# Nanobody swaps against a Variovorax DUF2845 protein

The target is a DUF2845 domain-containing protein from Variovorax.

Target sequence: MNRLAPAFALLCLFFLDPLRAATLETRSYTVEITPMCGERVTDCEQFAYAGTHNRNGSRINLVGKPGQRPCPVGNAPCDPTGWQFYDGNATSYFVGQDGWLIVTQGKKTVLRERGNWRN

Starting nanobody, numbered sequentially along the chain: QVQLQESGGGLVQPGGSLRLSCAASGFTVSSATMSWVRQAPGEGREWVSSISSRLGATWYADSVKGRFTIARDNVKNTLYLLMDSLKSDDTAVYYCAKGRGFGSPTSYDYWGQGTQVTVSS

Computed backbone of the complex, before any changes:
Amino acid sequence: MNRLAPAFALLCLFFLDPLRAATLETRSYTVEITPMCGERVTDCEQFAYAGTHNRNGSRINLVGKPGQRPCPVGNAPCDPTGWQFYDGNATSYFVGQDGWLIVTQGKKTVLRERGNWRN
Amino acid sequence: QVQLQESGGGLVQPGGSLRLSCAASGFTVSSATMSWVRQAPGEGREWVSSISSRLGATWYADSVKGRFTIARDNVKNTLYLLMDSLKSDDTAVYYCAKGRGFGSPTSYDYWGQGTQVTVSS
């Protein structure tokens, strides 16, 4: 495997531009989300998730897409928007634009943390 | 001073198309989550579509998916809603709304005055 292939390096820089990334910091995790489409794509369906556990440093890297969560009952407009990622074997990660990180294993929510987006 | 001004509404036949525009000033449209929200007569406000700040993700309510397209033009600082295959159920006042950037988009901090879309049967 050639780690210095110029075409791979140039392609990664164009598709995975760190200036287009956003970072969510929660109590337990630091999550970076990066679009995997070019800047002119207005309906990108492929996003990278890079998560780091804040205490033990363990890392996970996933690919996902725009998703939605159910809106709670209420009178105010609900914005259900976010990104949905799967690590296989019934574990899903939802990152909400409102700053929620929700991890579900099977049908059970195993993490629900509100964080702050770093810009 | 943040301001949002919608335009492009009107009367259209079922199956027709419209393009709504939302001219923004006082901020850059790519710096915040931008949304379209509609309100039909006698009903509450219904979220229609959003586009994320910076990341370029788009979202649609199930009732409009495949028919509506949200877009933005950073040069003109304008948000768009391209509406195709319009139905009578799409009749509403359409609002452009600015979120607070990333964070809590359920607390839109600025709204336009709205533009009326009427789909006559």
């Amino acid at each position: 495997m050639n780690r210095l292939a110029p075409a791979f390096a140039l392609l990664c820089l164009f598709f995975l531009d760190p200036l287009r990334a956003a970072t969510l910091e929660t109590r337990s995790y630091t999550v970076e989300i990066t679009p995997m489409c070019g800047e002119r794509v207005t309906d990108c369906e492929q996003f990278a998730y890079a998560g780091t556990h804040n205490r033990n440093g363990s890392r996970i890297n996933l690919v996902g897409k725009p998703g939605q969560r159910p809106c709670p009952v209420g009178n105010a407009p609900c914005d259900p928007t976010g990104w949905q990622f799967y690590d296989g074997n019934a574990t899903s990660y939802f990152v909400g634009q409102d700053g929620w990180l929700i991890v579900t294993q099977g049908k059970k929510t195993v993490l629900r943390e509100r964080g702050n987006w770093r810009n | 001073q943040v301001q949002l001004q919608e335009s492009g509404g009107g009367l259209v036949q079922p199956g027709g198309s419209l393009r709504l525009s939302c001219a923004a000033s006082g901020f850059t449209v790519s710096s915040a989550t931008m949304s379209w929200v509609r309100q039909a007569p006698g009903e509450g406000r219904e979220w229609v579509s959003s586009i994320s700040s910076r990341l370029g993700a788009t979202w649609y309510a199930d009732s409009v998916k495949g028919r509506f397209t949200i877009a933005r033009d950073n040069v003109k600082n304008t948000l768009y809603l391209l509406m195709d295959s319009l139905k009578s159920d799409d009749t509403a006042v359409y609002y452009c709304a600015k979120g607070r950037g990333f964070g809590s988009p359920t607390s839109y901090d600025y709204w336009g005055q709205g533009t009326q879309v009427t789909v006559s049967s």

All structures and binding effects here are model predictions, and experiments might show something different.

## CDR2 and the surface around target W83

The first design is S35T+G56A. Binder S35, in CDR1, has no stable contact with the target, while G56, in CDR2, grazes target T42, D43 and C44. The pair is predicted to improve binding and becomes the parent sequence. A56 forms a backbone-to-backbone hydrogen bond with target C44, and binder T106 gains contact with target D98. Alanine may steady the loop, though its effect cannot be separated from that of S35T.

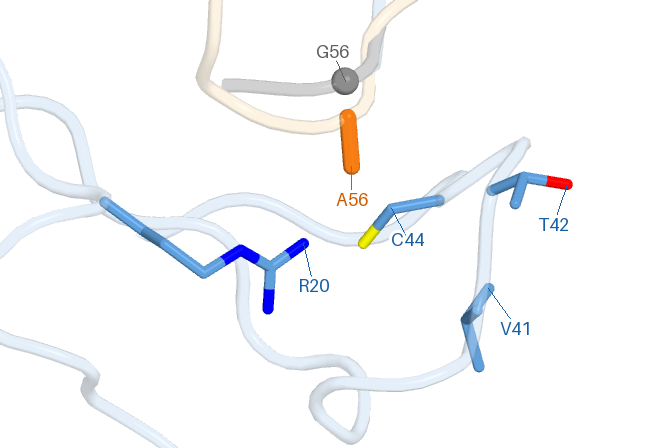
G56A with target R20, V41, T42 and C44, showing the old side chain in gray, the new in orange and target residues in blue. Here and below, any dashes link polar atoms that lie close in one sampled model; the description keeps to bonds found in a majority of the models.

S52N replaces a binder serine that only just reaches target Q97. Predicted affinity rises sharply, and the swap is kept. N52 hydrogen-bonds to Q97, although the contact between binder T106 and target D98 disappears. The longer amide probably spans a gap that serine cannot.

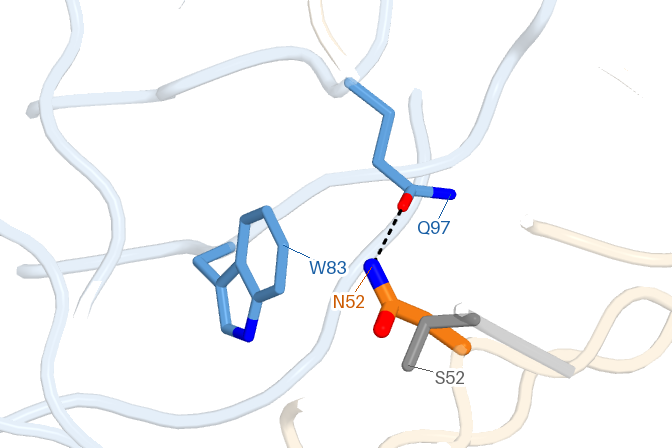
S52N beside target W83 and Q97.

Next comes W59H. This binder tryptophan lies against target P66, G67, T81, G82, W83 and Q97, and hydrogen-bonds to the backbone of both glycines. The swap is expected to hurt badly and is dropped. No reliable bound arrangement emerges, plausibly because histidine is too small and polar to cover this broad patch.

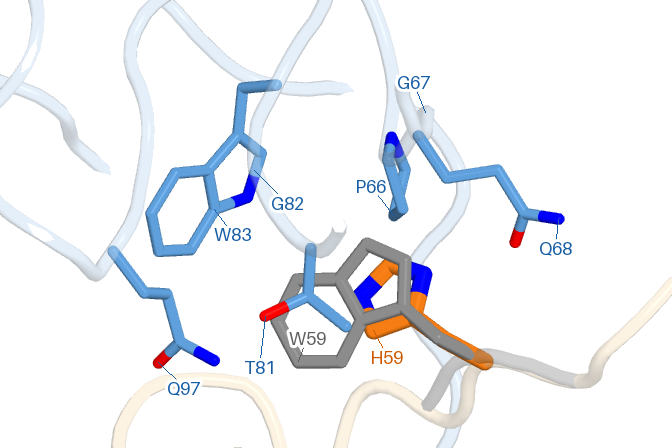
W59H laid onto the parent's pose, among target P66, G67, T81, G82, W83 and Q97.

A57Y changes a binder alanine whose methyl rests on target W83. Predicted affinity falls steeply, so A57 stays. The variant cannot be placed on the target with confidence. A likely explanation is that the space beside W83 is too tight for a phenol ring.

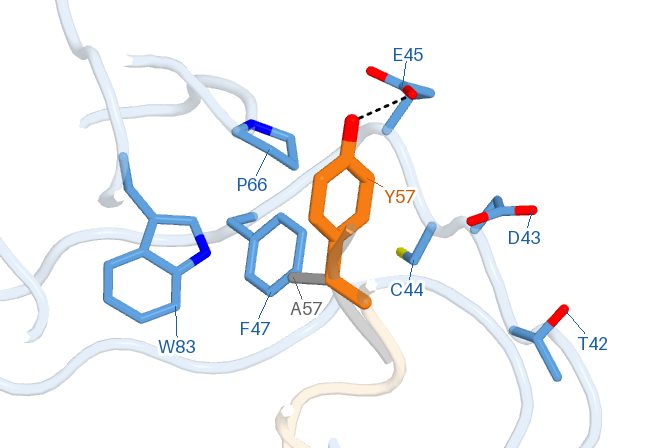
A57Y with target D43, C44, F47, P66 and W83.

## CDR2 and CDR3 near the target's chain ends

In L55W+G103Y, the binder's old leucine touches target R20, A21, P35 and W83, and its CDR3 glycine skims target W117. This design is predicted to impair binding and is set aside. W55 adds target A22, I33 and F47 and bonds to the R20 backbone, while Y103 meets target W117 and N119 and bonds to the R118 and N119 backbone. However, binder T33 loses its hydrogen bond to target Q97, and binder A56 loses target T42 and C44. The large rings may win their contacts by displacing others.

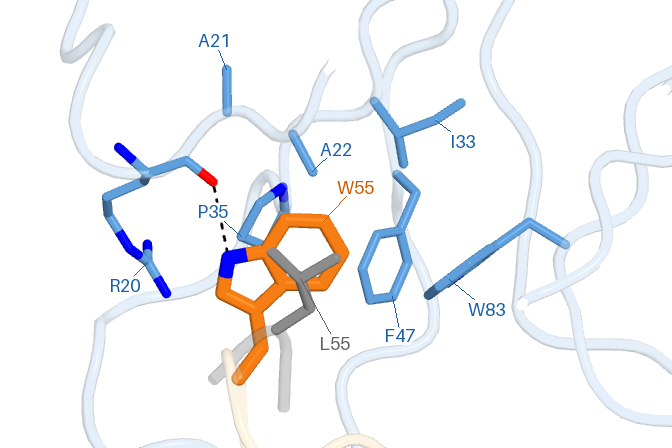
L55W amid target R20, A21, A22, I33, P35, F47 and W83.

R54G+F102S alters two binder loops. R54 hydrogen-bonds to the backbone of target L19, A21 and N119, and F102 sits against target A22, W83 and W117. Predicted affinity falls a long way, and neither swap is kept. G54 merely brushes target R20, S102 has no lasting contact, and binder L55 loses R20. Either the missing hydrogen bonds or the missing ring could contribute.

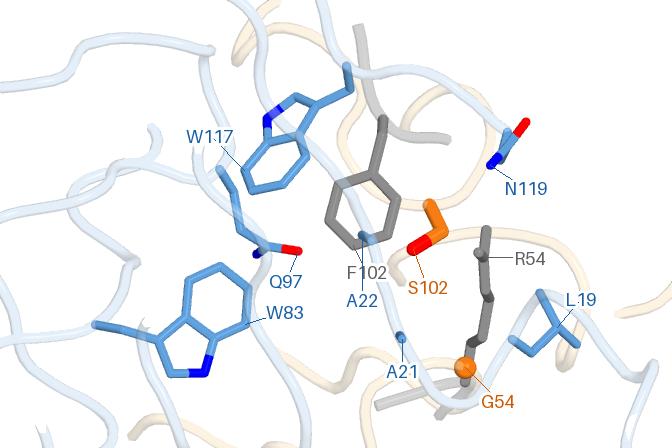
R54G+F102S with target L19, A21, A22, W83, W117 and N119.

T58I+F102M changes that same phenylalanine along with binder T58, which lightly touches target T42, D43 and P66. The combination is expected to help, and both swaps enter the parent sequence. I58 settles against target D43, while M102 retains target W83 and W117 but not A22. A closer fit at position 58 could explain the gain, but neither swap is tested alone.

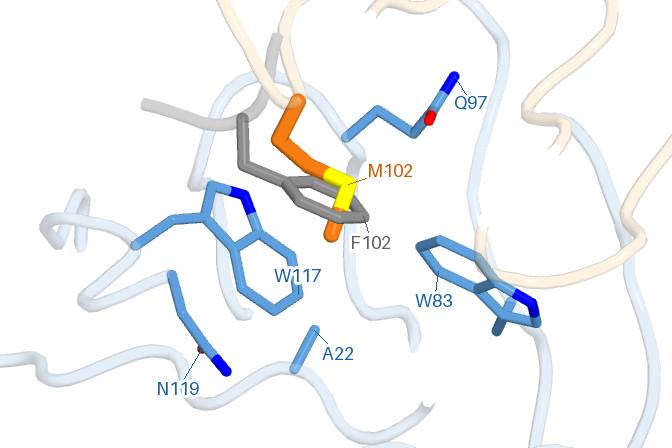
F102M beside target A22, W83 and W117.

R54D reverses the charge of the binder arginine that bonds to the backbone of target L19, A21 and N119. On its own it is predicted to impair binding, so R54 remains. D54 makes only glancing contact with target R20. Aspartate is short and its side chain cannot donate hydrogen bonds to backbone carbonyls, which probably accounts for the loss.

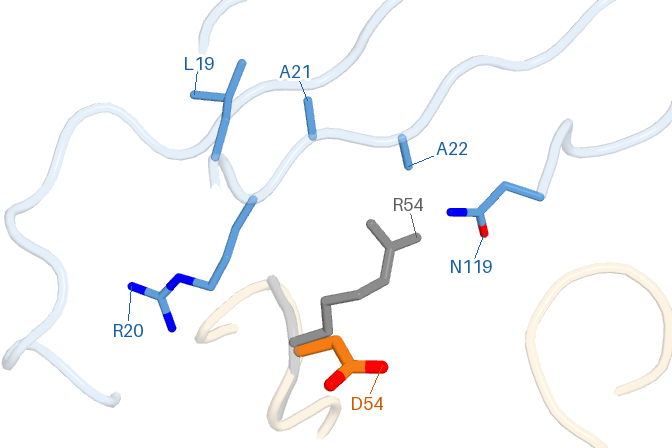
R54D near target L19, R20, A21 and N119.

With N52Y+L55W, the binder residues replaced are the asparagine bonded to target Q97 and the leucine touching target R20, A21, A22 and W83. Predicted affinity falls, leaving the parent sequence in place. Y52 finds no stable partner. W55 again spreads to target I33 and F47, but binder R54 loses its bonds to target A21 and N119, and binder A57 leaves target W83. Crowding within CDR2 may compound the loss of the amide.

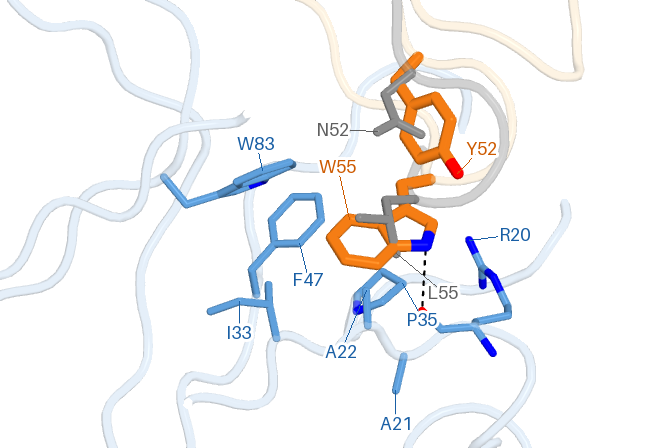
N52Y+L55W with target R20, A21, A22, I33, F47 and W83.

## The edge at target T42 and D43

I58D puts a carboxylate where the binder's isoleucine leans on target D43. It is predicted to impair binding severely and is discarded. The model finds no dependable pose, and repulsion between the two aspartates is a reasonable guess at the cause.

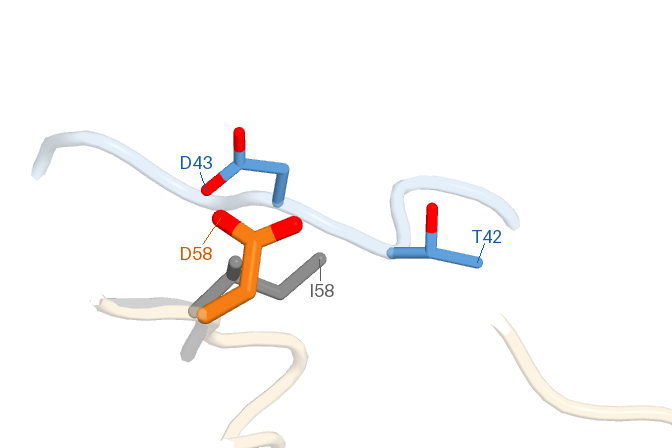
I58D laid onto the parent's pose, next to target T42 and D43.

T33N+I58F exchanges the binder threonine bonded to target Q97 and the isoleucine against target D43. Together they are expected to hurt greatly, and the parent sequence stands. F58 still meets D43, but N33 hardly reaches Q97. Binder R54 also loses its bond to target L19, and binder A57 loses target W83, suggesting that CDR2 shifts.

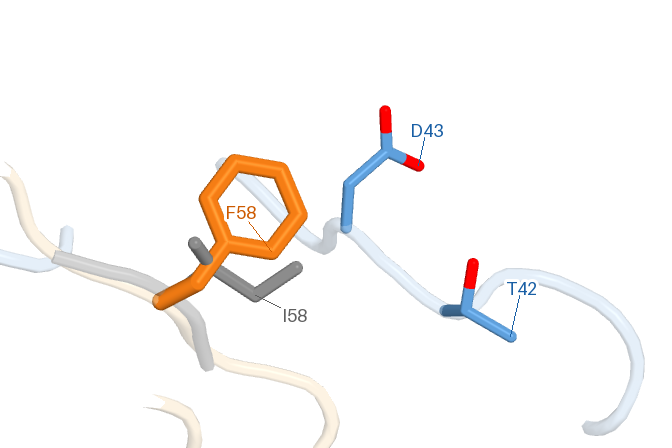
I58F, from T33N+I58F, beside target T42 and D43.

In I58Y+S104L, binder I58 starts against target D43, while binder S104 touches target D79 and bonds to it through both backbone and hydroxyl. Predicted affinity falls sharply, and the design is dropped. Y58 contacts target T42 and D43 and hydrogen-bonds to the latter. L104 keeps the packing and backbone bond at D79 but has no hydroxyl, and binder R54 loses its bonds to target L19 and N119. These losses seem to outweigh the new bond.

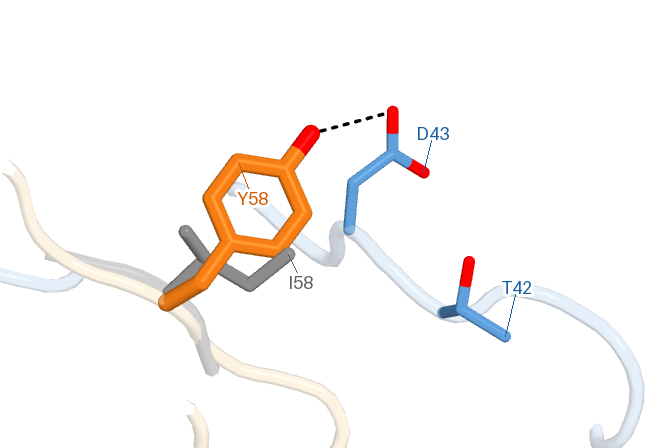
I58Y beside target T42 and D43.

I58F+S104T revisits the same binder residues, the partners of target D43 and D79. This pair is predicted to impair binding heavily and is not adopted. F58 lies against target T42 and D43, but T104 has no steady hold despite its hydroxyl. Binder A57 parts from target W83, and the backbone of binder Y60 from target Q68. The ring, threonine's extra methyl, or both may disturb how the nanobody sits.

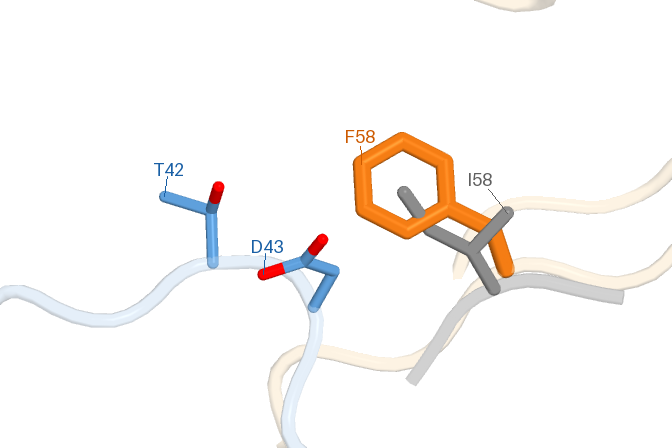
I58F, from I58F+S104T, with target T42 and D43.

N52D+I58L replaces the binder's amide at target Q97 and its isoleucine at target D43 with residues of similar size. Predicted affinity falls far below that of the parent sequence, which is retained. L58 still touches D43, but D52 only grazes target W83 and Q97. Binder L55 and A57 lose target A22 and W83, respectively. Trading a hydrogen-bond donor for a charge may be costly, as may the altered branching at 58.

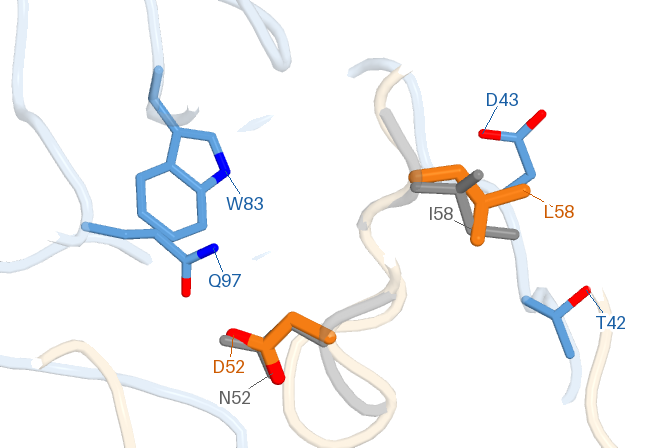
N52D+I58L with target T42, D43, W83 and Q97.

R54F+I58Y places rings where binder R54 bonds to the backbone of target L19, A21 and N119 and where binder I58 meets target D43. The design is expected to hurt severely and goes no further. F54 rests on target L19 and R20, while Y58 touches target T42 and D43 and bonds to the T42 backbone. Aromatic packing apparently fails to replace arginine's hydrogen bonds, and tyrosine may carry its own cost.

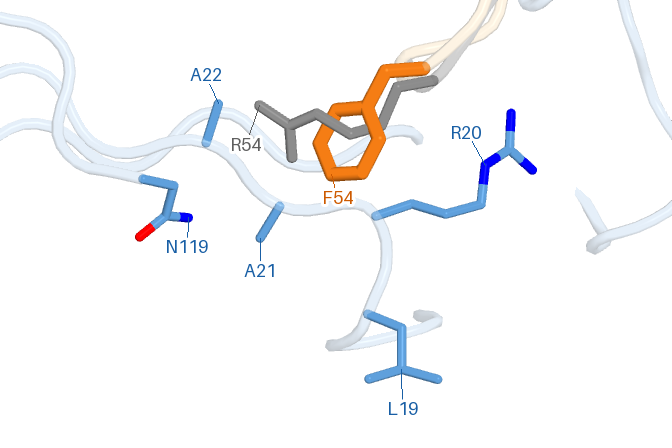
R54F near target L19, R20, A21 and N119.

## CDR3 beside target P77 and W117

In T106S+Y108F, binder T106 touches target P77, whereas binder Y108 has no regular target partner. Predicted affinity is about unchanged, and the parent sequence stays. Neither new residue holds a contact, and binder R54 loses its bond to target L19. The P77 contact thus appears to contribute little.

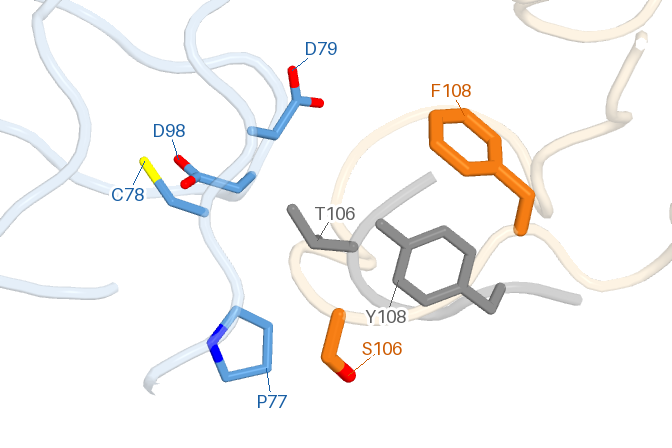
T106S+Y108F with target P77, C78, D79 and D98.

I58F+T106M enlarges the binder residues resting on target D43 and P77. It is predicted to impair binding greatly and is left behind. F58 keeps D43, M106 extends along target P77, C78 and D79, and binder S104 gains target D98. Meanwhile binder L55, A57 and Y60 lose their links to target A22, W83 and Q68, respectively. The A57 contact vanishes in every F58 design, hinting that this ring unsettles CDR2.

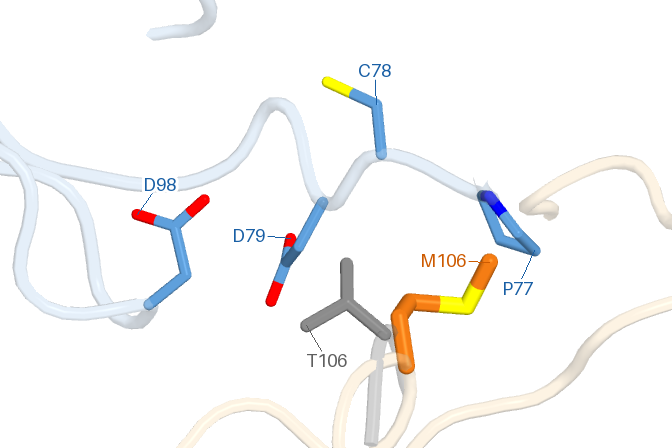
T106M with target P77, C78, D79 and D98.

M102D+P105T replaces the binder methionine lying on target W83 and W117 and a proline with no stable target contact. The pair is expected neither to help nor to hurt appreciably, and is not carried forward. D102 brushes target W117, and T105 brushes target R114. The contacts do not explain this tolerance: methionine's packing may be dispensable, or P105T may compensate.

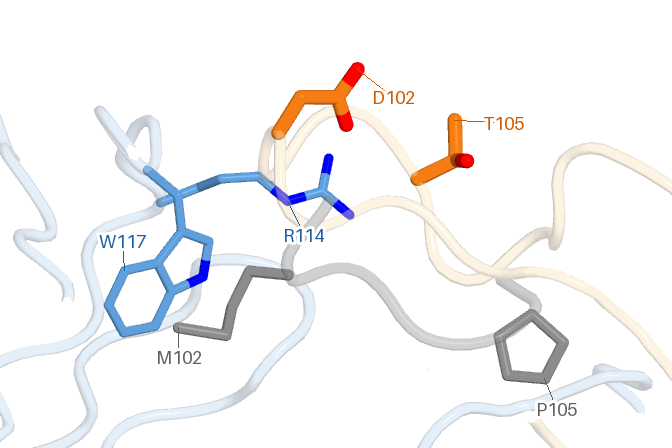
M102D+P105T near target R114 and W117, with the old binder laid onto the new pose.

## The whole interface

The best design overall is S35T+S52N+G56A+T58I+F102M, with a confidently modelled interface and predicted binding far better than at the start.

Final sequence: QVQLQESGGGLVQPGGSLRLSCAASGFTVSSATMTWVRQAPGEGREWVSSINSRLAAIWYADSVKGRFTIARDNVKNTLYLLMDSLKSDDTAVYYCAKGRGMGSPTSYDYWGQGTQVTVSS

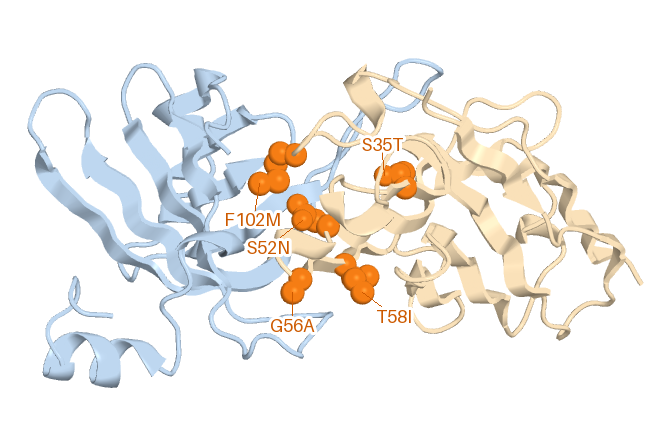
The final complex, with the target pale blue, the binder pale orange and side chains that differ from the start as orange spheres.

The predictions favor a binder anchored by CDR2. Single swaps support a neutral amide at 52 for target Q97, a long hydrogen-bond donor at 54 for the target backbone, a small residue at 57 against target W83, and tryptophan at 59 across the neighboring patch. Isoleucine is preferred at 58, beside target D43. Leucine at 55, alanine at 56, threonine at 33 for target Q97 and serine at 104 for target D79 are supported only by paired swaps. Binder positions 102, 105, 106 and 108 look more permissive.

The predictions argue against acidic residues at binder positions 54 and 58, and possibly 52, and against a large ring at 57. Designs with rings at 55 or 58 also fare poorly, though always alongside another swap. Extra contacts seem to offer little when they come at the expense of the existing CDR2 packing and hydrogen bonds.